# Reading a protease surface through mutations in a minibinder

A tyrosine on a strand, with proline-bearing loops nearby, is the landmark of this site on a Clan AA aspartic protease from Chloroflexota.

Target sequence: MGRTEVNATIIGPEVERDFTFLVDTGAVFVGLPAEAIEDLGLVPIPDGSRRFVTANGVVERDTYSAYGRLEEQGFLATVITSPIPLIGYELLENMRFRVNPVTQSLERVGDEEMWPPYQL

Starting binder, 73 residues: RRRRRRRLSRPSALRFLVRMLYFVFVRARARNDDDDDDDYDFPFAGYRGMSRSSLRSFILRITRKVLAFIRRQ

The predicted pose of the binder on its target:
Amino acid sequence: MGRTEVNATIIGPEVERDFTFLVDTGAVFVGLPAEAIEDLGLVPIPDGSRRFVTANGVVERDTYSAYGRLEEQGFLATVITSPIPLIGYELLENMRFRVNPVTQSLERVGDEEMWPPYQL
Amino acid sequence: RRRRRRRLSRPSALRFLVRMLYFVFVRARARNDDDDDDDYDFPFAGYRGMSRSSLRSFILRITRKVLAFIRRQ
């Protein structure tokens, strides 16, 4: 419906950084600008390049692994390069979050089920 | 802007490493046909098709990077 933004921390091996992410219903990964990926020191997933179909054709992107924290809930992130910070709706559903279409805000479902490691 | 970027403390770097190791463990267990009906394998989808040797190499690289960071602290 409208745009939904969420604040979350992405954690690399040496540095963590806060971002305002745009929730993207068309994405299944976390997207970060290349400078942010480098600054966080994220390690590429070996043989983890993925092909994505875009409006401009098929592109191939490396993927990275990072840890994330959103509203005190930890999650594992598969990160790809994106011009702006994006967070996929499927990831939020895996954390049992839903978008409230009226307020354009995240709502948590079943907080008890978020005890780490709930399925990482 | 500076408060948006923080170096990890030594305990936080160790927690990062433990969480990465746990991720590999959870992936191995998820492949054992557990009853996790509502579980979307988003984190595991990124690792689909990755061999055991690639997972091992990935963990070794992260471990080395974290330990080097801790030593510099």
């Amino acid at each position: 419906m409208g745009r939904t933004e969420v604040n979350a921390t992405i954690i690399g091996p040496e540095v963590e950084r806060d971002f305002t992410f745009l929730v993207d219903t068309g994405a299944v990964f976390v997207g970060l600008p290349a400078e942010a990926i480098e600054d966080l020191g994220l390690v590429p997933i070996p043989d983890g390049s993925r092909r994505f179909v875009t409006a401009n054709g098929v592109v191939e992107r490396d993927t990275y692994s990072a840890y994330g924290r959103l509203e005190e809930q930890g999650f594992l992130a598969t990160v790809i390069t994106s011009p702006i910070p994006l967070i996929g709706y499927e990831l939020l559903e895996n954390m049992r979050f839903r978008v409230n279409p009226v307020t354009q805000s995240l709502e948590r479902v079943g907080d008890e089920e978020m005890w780490p490691p709930y399925q990482l | 802007r500076r408060r948006r970027r923080r170096r990890l403390s030594r305990p936080s770097a160790l927690r990062f490493l433990v969480r990465m190791l746990y991720f590999v463990f959870v992936r191995a267990r998820a492949r054992n046909d557990d009853d996790d009906d509502d579980d979307y394998d988003f984190p595991f989808a990124g690792y689909r098709g990755m061999s055991r040797s690639s997972l091992r190499s990935f963990i070794l690289r992260i471990t080395r990077k974290v330990l080097a960071f801790i030593r510099r602290q």

However plausible they look, all structures and binding effects here are computed, not measured. Every mutation is in the binder, and each design is built on and compared with the current lead, initially the starting sequence.

## 1. L8A+F16L

The binder's loop residue Leu8 lies against target Ile11 and Pro13 through Glu16, while Phe16, in its first helix, touches target Ile11, Gly12, Pro13 and Tyr67. What happens when both shrink?

Prediction: The pair is very harmful, and the binder finds no reliable placement. Hydrophobic cover around target Ile11 probably matters, though either mutation could be responsible.

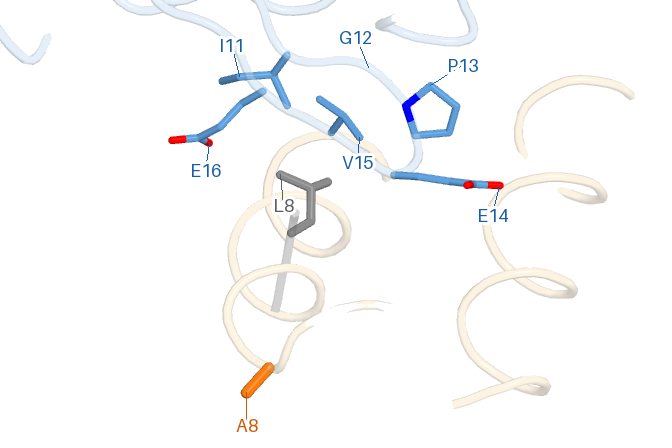
L8A, overlaid on the earlier pose, near target Ile11 and Pro13 through Glu16, with the old side chain gray, the new one orange and target residues blue. Here and below, any dashes link polar atoms that lie close in one sampled model; the text follows the consensus of the predictions, so the two can differ.

## 2. F69Y

Phe69, in the binder's third helix, rests on target Glu14. What does adding a hydroxyl do?

Prediction: This design is expected to be a stronger binder and becomes the current lead. Tyr69 keeps the packing and hydrogen-bonds to the backbone of target Glu14, which likely explains the gain.

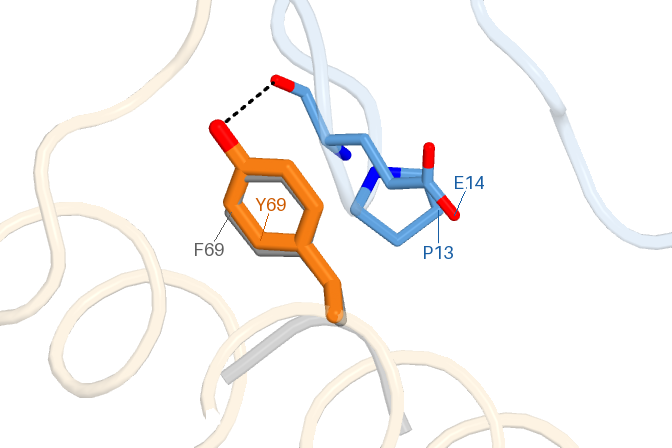
F69Y beside target Pro13 and Glu14.

## 3. A45D

Ala45, in the binder's second helix, makes a backbone hydrogen bond to target Arg50. How does an acidic side chain fare here?

Prediction: The mutation is harmless but brings no gain, so it is not kept. Asp45 makes the same backbone bond and no salt bridge, suggesting that a nearby opposite charge is not enough.

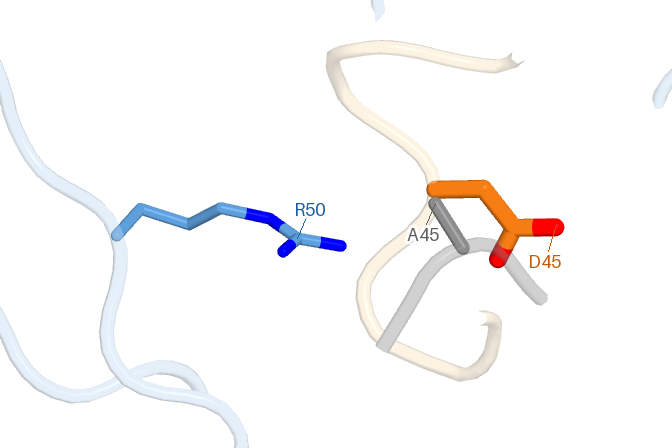
A45D beside target Arg50.

## 4. F58L

Phe58, in the binder's third helix, covers target Val43, Pro44, Ile45, Pro46 and Ser65. Can leucine do the same job?

Prediction: The design binds far more weakly, with no dependable docking arrangement. Leucine is also hydrophobic, so this patch seems to need the breadth and flatness of the ring.

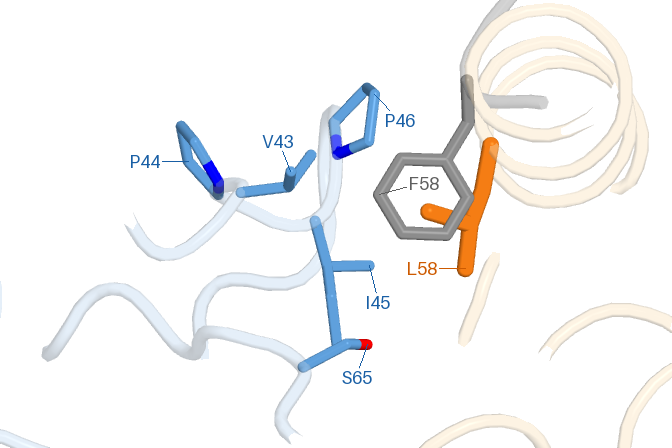
F58L with target Val43 through Pro46 and Ser65.

## 5. L8E+F16L+R19A+Y40F

Binder Leu8 and Phe16 both touch target Ile11, binder Arg19 packs against and hydrogen-bonds to target Tyr67, and binder Tyr40 has no lasting contact. What follows from changing all four?

Prediction: A large loss results, and the complex is no longer well defined. Glu8 would put a negative charge near target Glu14 and Glu16, and the shorter residues at 16 and 19 could uncover target Tyr67. These effects cannot be separated.

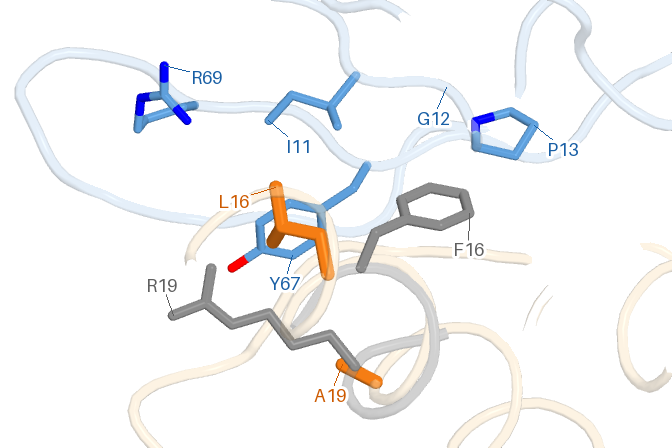
F16L and R19A, overlaid on the earlier pose, near target Ile11, Pro13 and Tyr67.

## 6. M20N+R61S

Met20, in the binder's first helix, touches target Tyr67 and Leu76, while Arg61, in its third, leans on target Val43. Do smaller polar residues suit these places?

Prediction: Together they are very harmful, leaving the binding mode uncertain. Both remove long side chains from largely nonpolar surfaces, a plausible cause, although neither is tested alone.

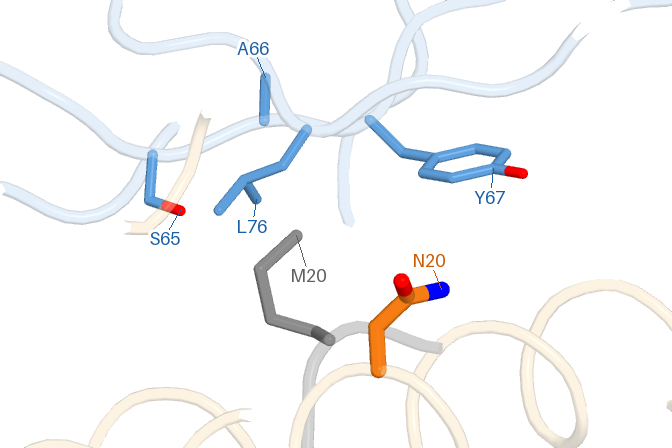
M20N, overlaid on the earlier pose, near target Ser65, Tyr67 and Leu76.

## 7. R5M+F23V+F58M+K65E

In the binder, Arg5 forms a salt bridge with target Asp39, Phe23 touches target Tyr67 and Leu76, and Phe58 covers the patch around target Ile45. Binder Lys65 hydrogen-bonds to the backbone of target Gly41. How does this combination fare?

Prediction: It is expected to be a much weaker binder, without a convincing fit. Losing the ring at 58 may suffice, as with F58L, and glutamate cannot donate lysine's hydrogen bond.

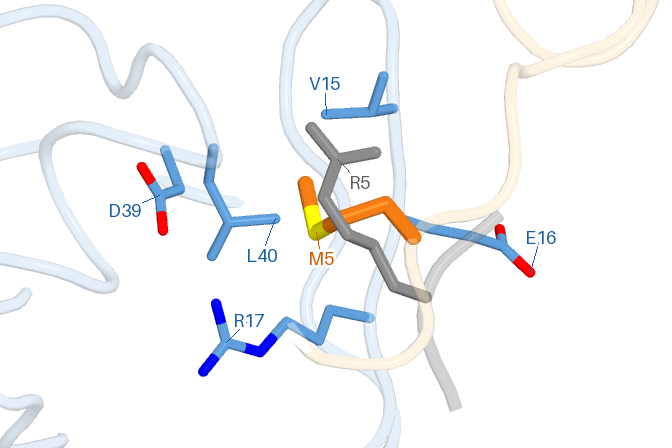
R5M near target Val15, Arg17 and Asp39.

## 8. R19G

Arg19, in the binder's first helix, lies against target Tyr67 and hydrogen-bonds to it. How much depends on this side chain?

Prediction: Removing it causes a large loss, and no trustworthy complex emerges. Glycine gives up the contact and also tends to destabilize helices, so the cause may be the interface, the fold or both.

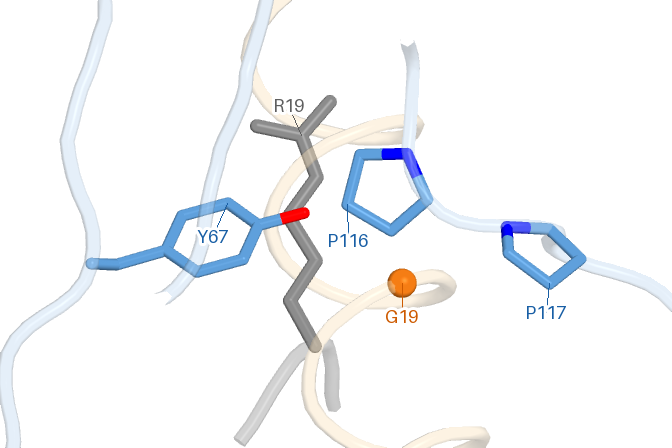
R19G near target Tyr67.

## 9. R5Y+G46P

The binder's loop residue Arg5 touches target Val15 and Arg17 and pairs with target Asp39. Gly46, in its second helix, only grazes target Ile45, Pro46, Gly48 and Arg50. What do two rings bring?

Prediction: The design binds more tightly and becomes the current lead. Tyr5 loses the salt bridge but reaches target Leu40 and hydrogen-bonds to target Arg17. Binder Pro46 settles against target Ile45 and Arg50 and may stiffen the backbone. Either mutation could supply the gain.

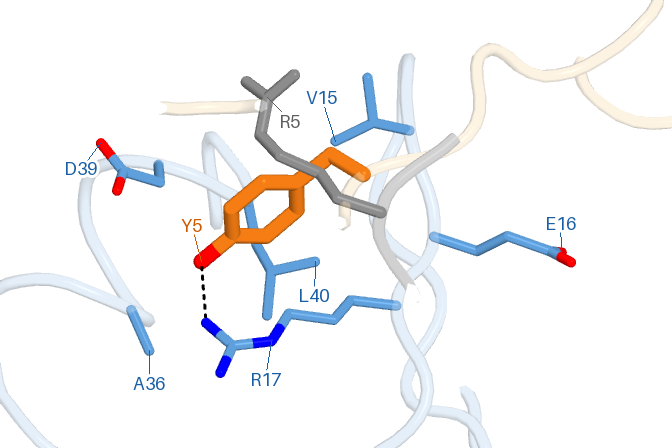
R5Y among target Val15, Arg17, Asp39 and Leu40.

## 10. R4G+F23L+V26R+F42D

In the binder's loops, Arg4 sits against the like-charged target Arg17, and Phe42 touches target Val28 and Phe29. In its first helix, Phe23 meets target Tyr67 and Leu76, while Val26 makes no regular contact. What is the net effect of replacing them?

Prediction: The set is helpful, and all four mutations enter the current lead. Leu23 keeps both partners and adds target Phe75, while binder Met20 and Val24 gain packing. Gly4 and Asp42 only brush the target, and Arg26 has no steady partner. Less repulsion and a better-seated helix may outweigh the lost ring at 42, but no mutation can be credited alone.

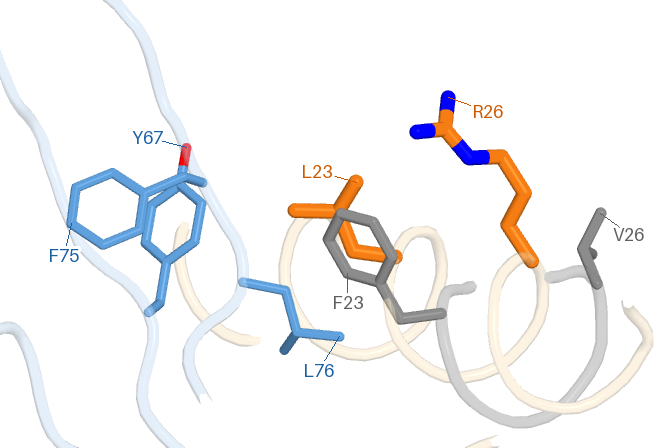
F23L and V26R with target Tyr67, Phe75 and Leu76.

## 11. Y40I+S54Y

The binder's loop residue Tyr40 skims target Val28. Ser54, in its third helix, touches target Pro46 and hydrogen-bonds to target Asp47. How do isoleucine and tyrosine compare?

Prediction: This design is expected to be a weaker binder. Ile40 makes no stable contact, and Tyr54 packs against serine's partners without the hydrogen bond. Binder Tyr47 and Met50 also lose packing, perhaps because the larger ring displaces them.

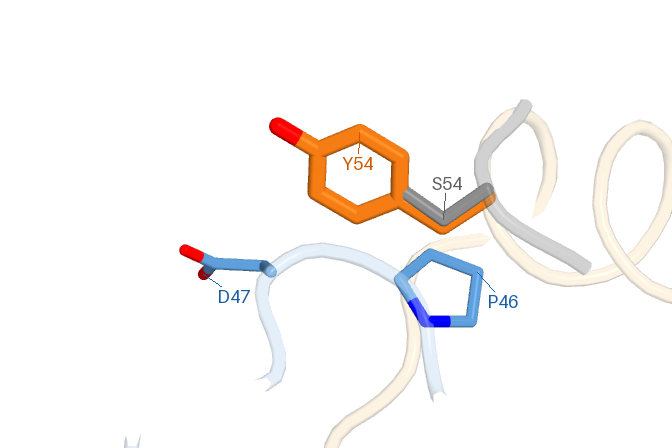
S54Y beside target Pro46 and Asp47.

## 12. R2E+F58K

Arg2, at the binder's N-terminal end, forms a salt bridge with target Asp39, and binder Phe58 covers target Val43 through Pro46. What happens with a reversed charge and a new one?

Prediction: Binding is far weaker, and the binder's position is unresolved. Glu2 could repel target Asp39, while Lys58 would offer a charged, flexible chain to a patch that seems to prefer a ring.

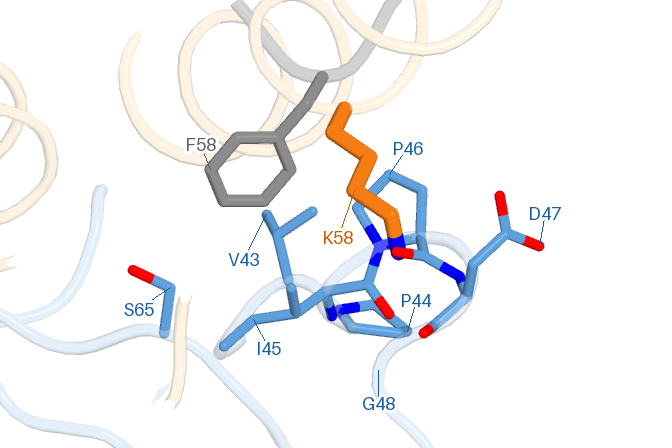
F58K, overlaid on the earlier pose, near target Val43 through Pro46 and Ser65.

## 13. P43L+I62V

The binder's loop residue Pro43 touches target Val28, Glu90 and Leu91, with a backbone hydrogen bond to target Thr78. Ile62, in its third helix, touches target Val43. Are these hydrophobic residues interchangeable with others?

Prediction: The swaps are harmful. Val62 keeps its partner, and Leu43 keeps the backbone bond but trades proline's packing for target Ala77. Binder Met20 and Leu23 lose contacts too, so proline may shape the loop in a way that helps seat the first helix.

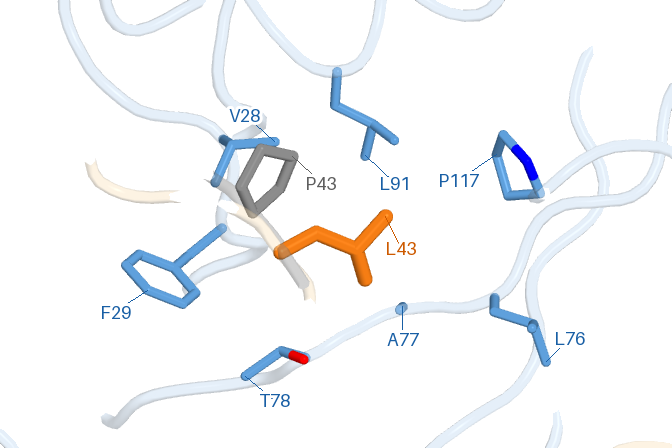
P43L near target Val28, Ala77, Thr78 and Leu91.

## 14. V24A+P46L+Y69L+R72K

Binder Val24 touches target Leu76, and binder Pro46 meets target Phe29, Ile45, Arg50 and Thr78. Binder Tyr69 and Arg72 hold target Glu14 by a hydrogen bond and a salt bridge. What do these four replacements do?

Prediction: They bring a large loss. Ala24 and Lys72 lose their partners, Leu69 packs without the hydrogen bond, and Leu46 shifts from target Phe29 and Thr78 toward target Gly48 and Thr63. The looser hold on target Glu14 probably contributes.

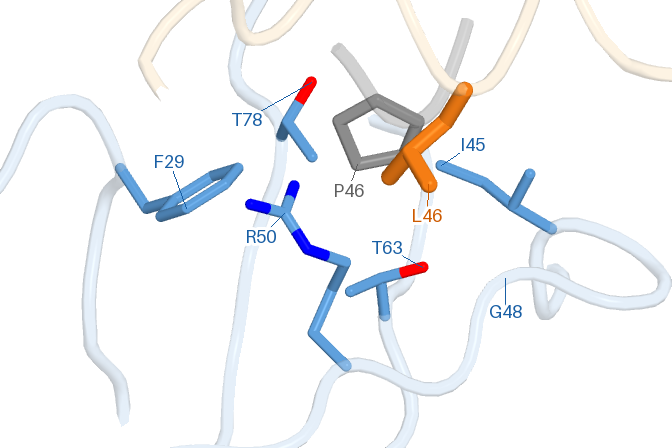
P46L among target Phe29, Ile45, Arg50, Thr63 and Thr78.

## 15. R6K+F16I+I62N+K65Y

The binder's loop residue Arg6 forms salt bridges with target Glu16 and Asp18, and its Phe16 spans target Ile11 to Pro13 and Tyr67. Binder Ile62 touches target Val43, and binder Lys65 meets target Pro13 and Gly41. How does the interface respond?

Prediction: The combination is very harmful, and no clear bound arrangement appears. Lysine keeps the charge at 6 but lacks arginine's forked tip, and positions 16 and 62 offer less hydrophobic surface. Any of the four could be responsible.

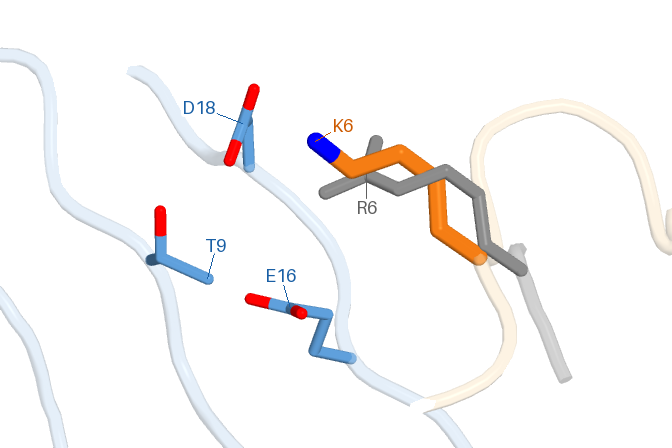
R6K near target Thr9, Glu16 and Asp18.

## 16. F58D+K65S

Binder Phe58 covers the patch around target Ile45, and binder Lys65 reaches the backbone of target Gly41. Can short polar residues serve here?

Prediction: This is expected to be a far weaker binder, with no settled position on the target. Aspartate is costly to bury against nonpolar residues, and serine is probably too short to replace lysine's bond.

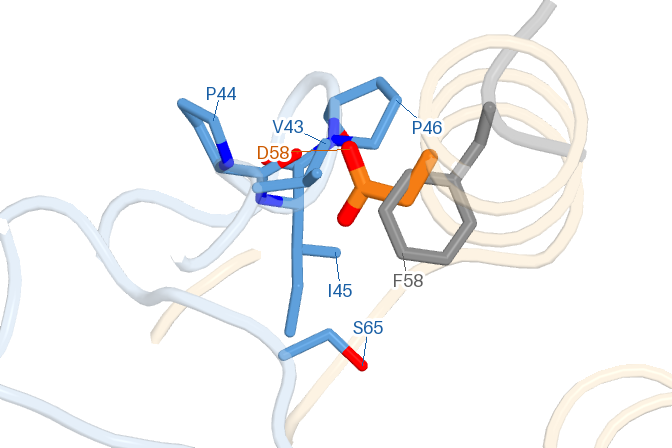
F58D, overlaid on the earlier pose, near target Val43 through Pro46 and Ser65.

## 17. S54N

Binder Ser54 touches target Pro46 and hydrogen-bonds to target Asp47. What does an amide change?

Prediction: The mutation is harmless, with no gain, and is not kept. Asn54 preserves both interactions. Binder Tyr47 and Met50 lose packing here too, so the earlier loss with Y40I+S54Y more likely reflects the missing hydrogen bond or the change at 40.

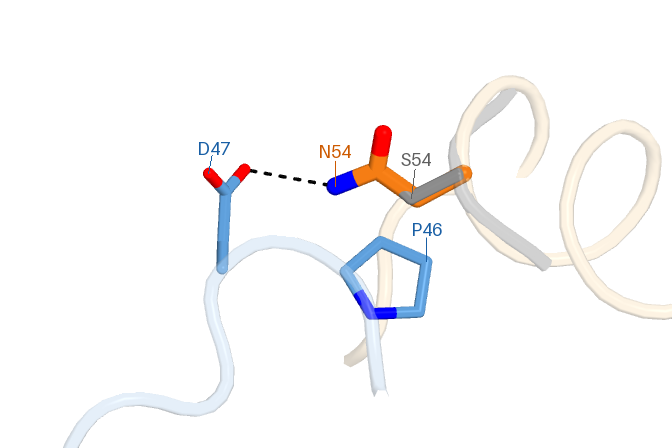
S54N beside target Pro46 and Asp47.

## 18. D41V+Y69L

The binder's loop residue Asp41 sits near the like-charged target Glu90, while binder Tyr69 packs on target Glu14 and bonds to its backbone. What do two aliphatic replacements do?

Prediction: The design binds much more weakly. Val41 removes the charge pairing and touches target Val28, but Leu69 cannot make the hydrogen bond. Binder Arg27 and Phe44 also lose target Asn94, and binder Pro43 loses target Leu91, so both sites may contribute.

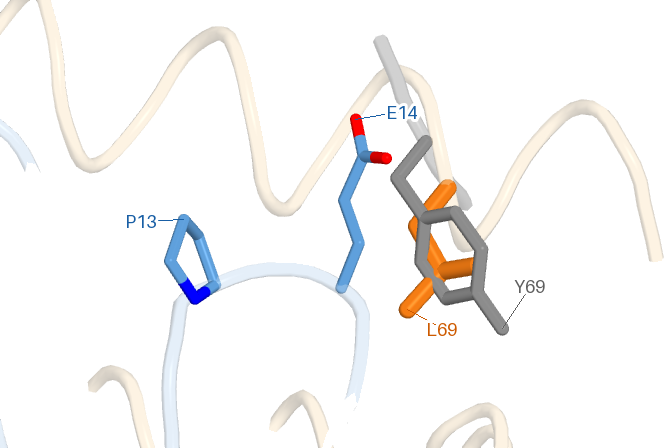
Y69L beside target Pro13 and Glu14.

## What this target wants

The best design overall is design 10, which carries R4G+R5Y+F23L+V26R+F42D+G46P+F69Y. It is predicted to bind far more tightly than the start, with a confidently modelled interface.

Its sequence: RRRGYRRLSRPSALRFLVRMLYLVFRRARARNDDDDDDDYDDPFAPYRGMSRSSLRSFILRITRKVLAYIRRQ

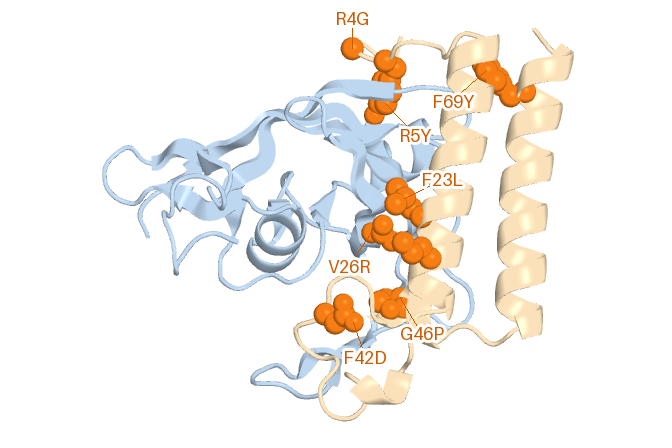
The final complex, with the target pale blue, the binder pale orange and side chains that differ from the start as orange spheres.

Single mutations give the clearest guidance. The predictions favor phenylalanine at binder position 58 over target Val43 through Pro46, arginine at 19 against target Tyr67, and tyrosine at 69, bonding to the backbone of target Glu14. A small hydrogen-bond donor at 54, serine or asparagine, suits target Asp47.

Grouped mutations give less certain support for the rest. They favor hydrophobic binder residues at 8 and 16 near target Ile11, and at 20, 23 and 24 around target Leu76, along with Tyr5 and prolines at 43 and 46. The binder's Arg2, Arg6 and Arg72 meet target acids, and its Lys65 reaches the backbone of target Gly41.

The predictions argue against replacing the ring at 58, putting glycine at 19, stripping hydrophobic cover from these patches, or giving up the bonds to target Glu14.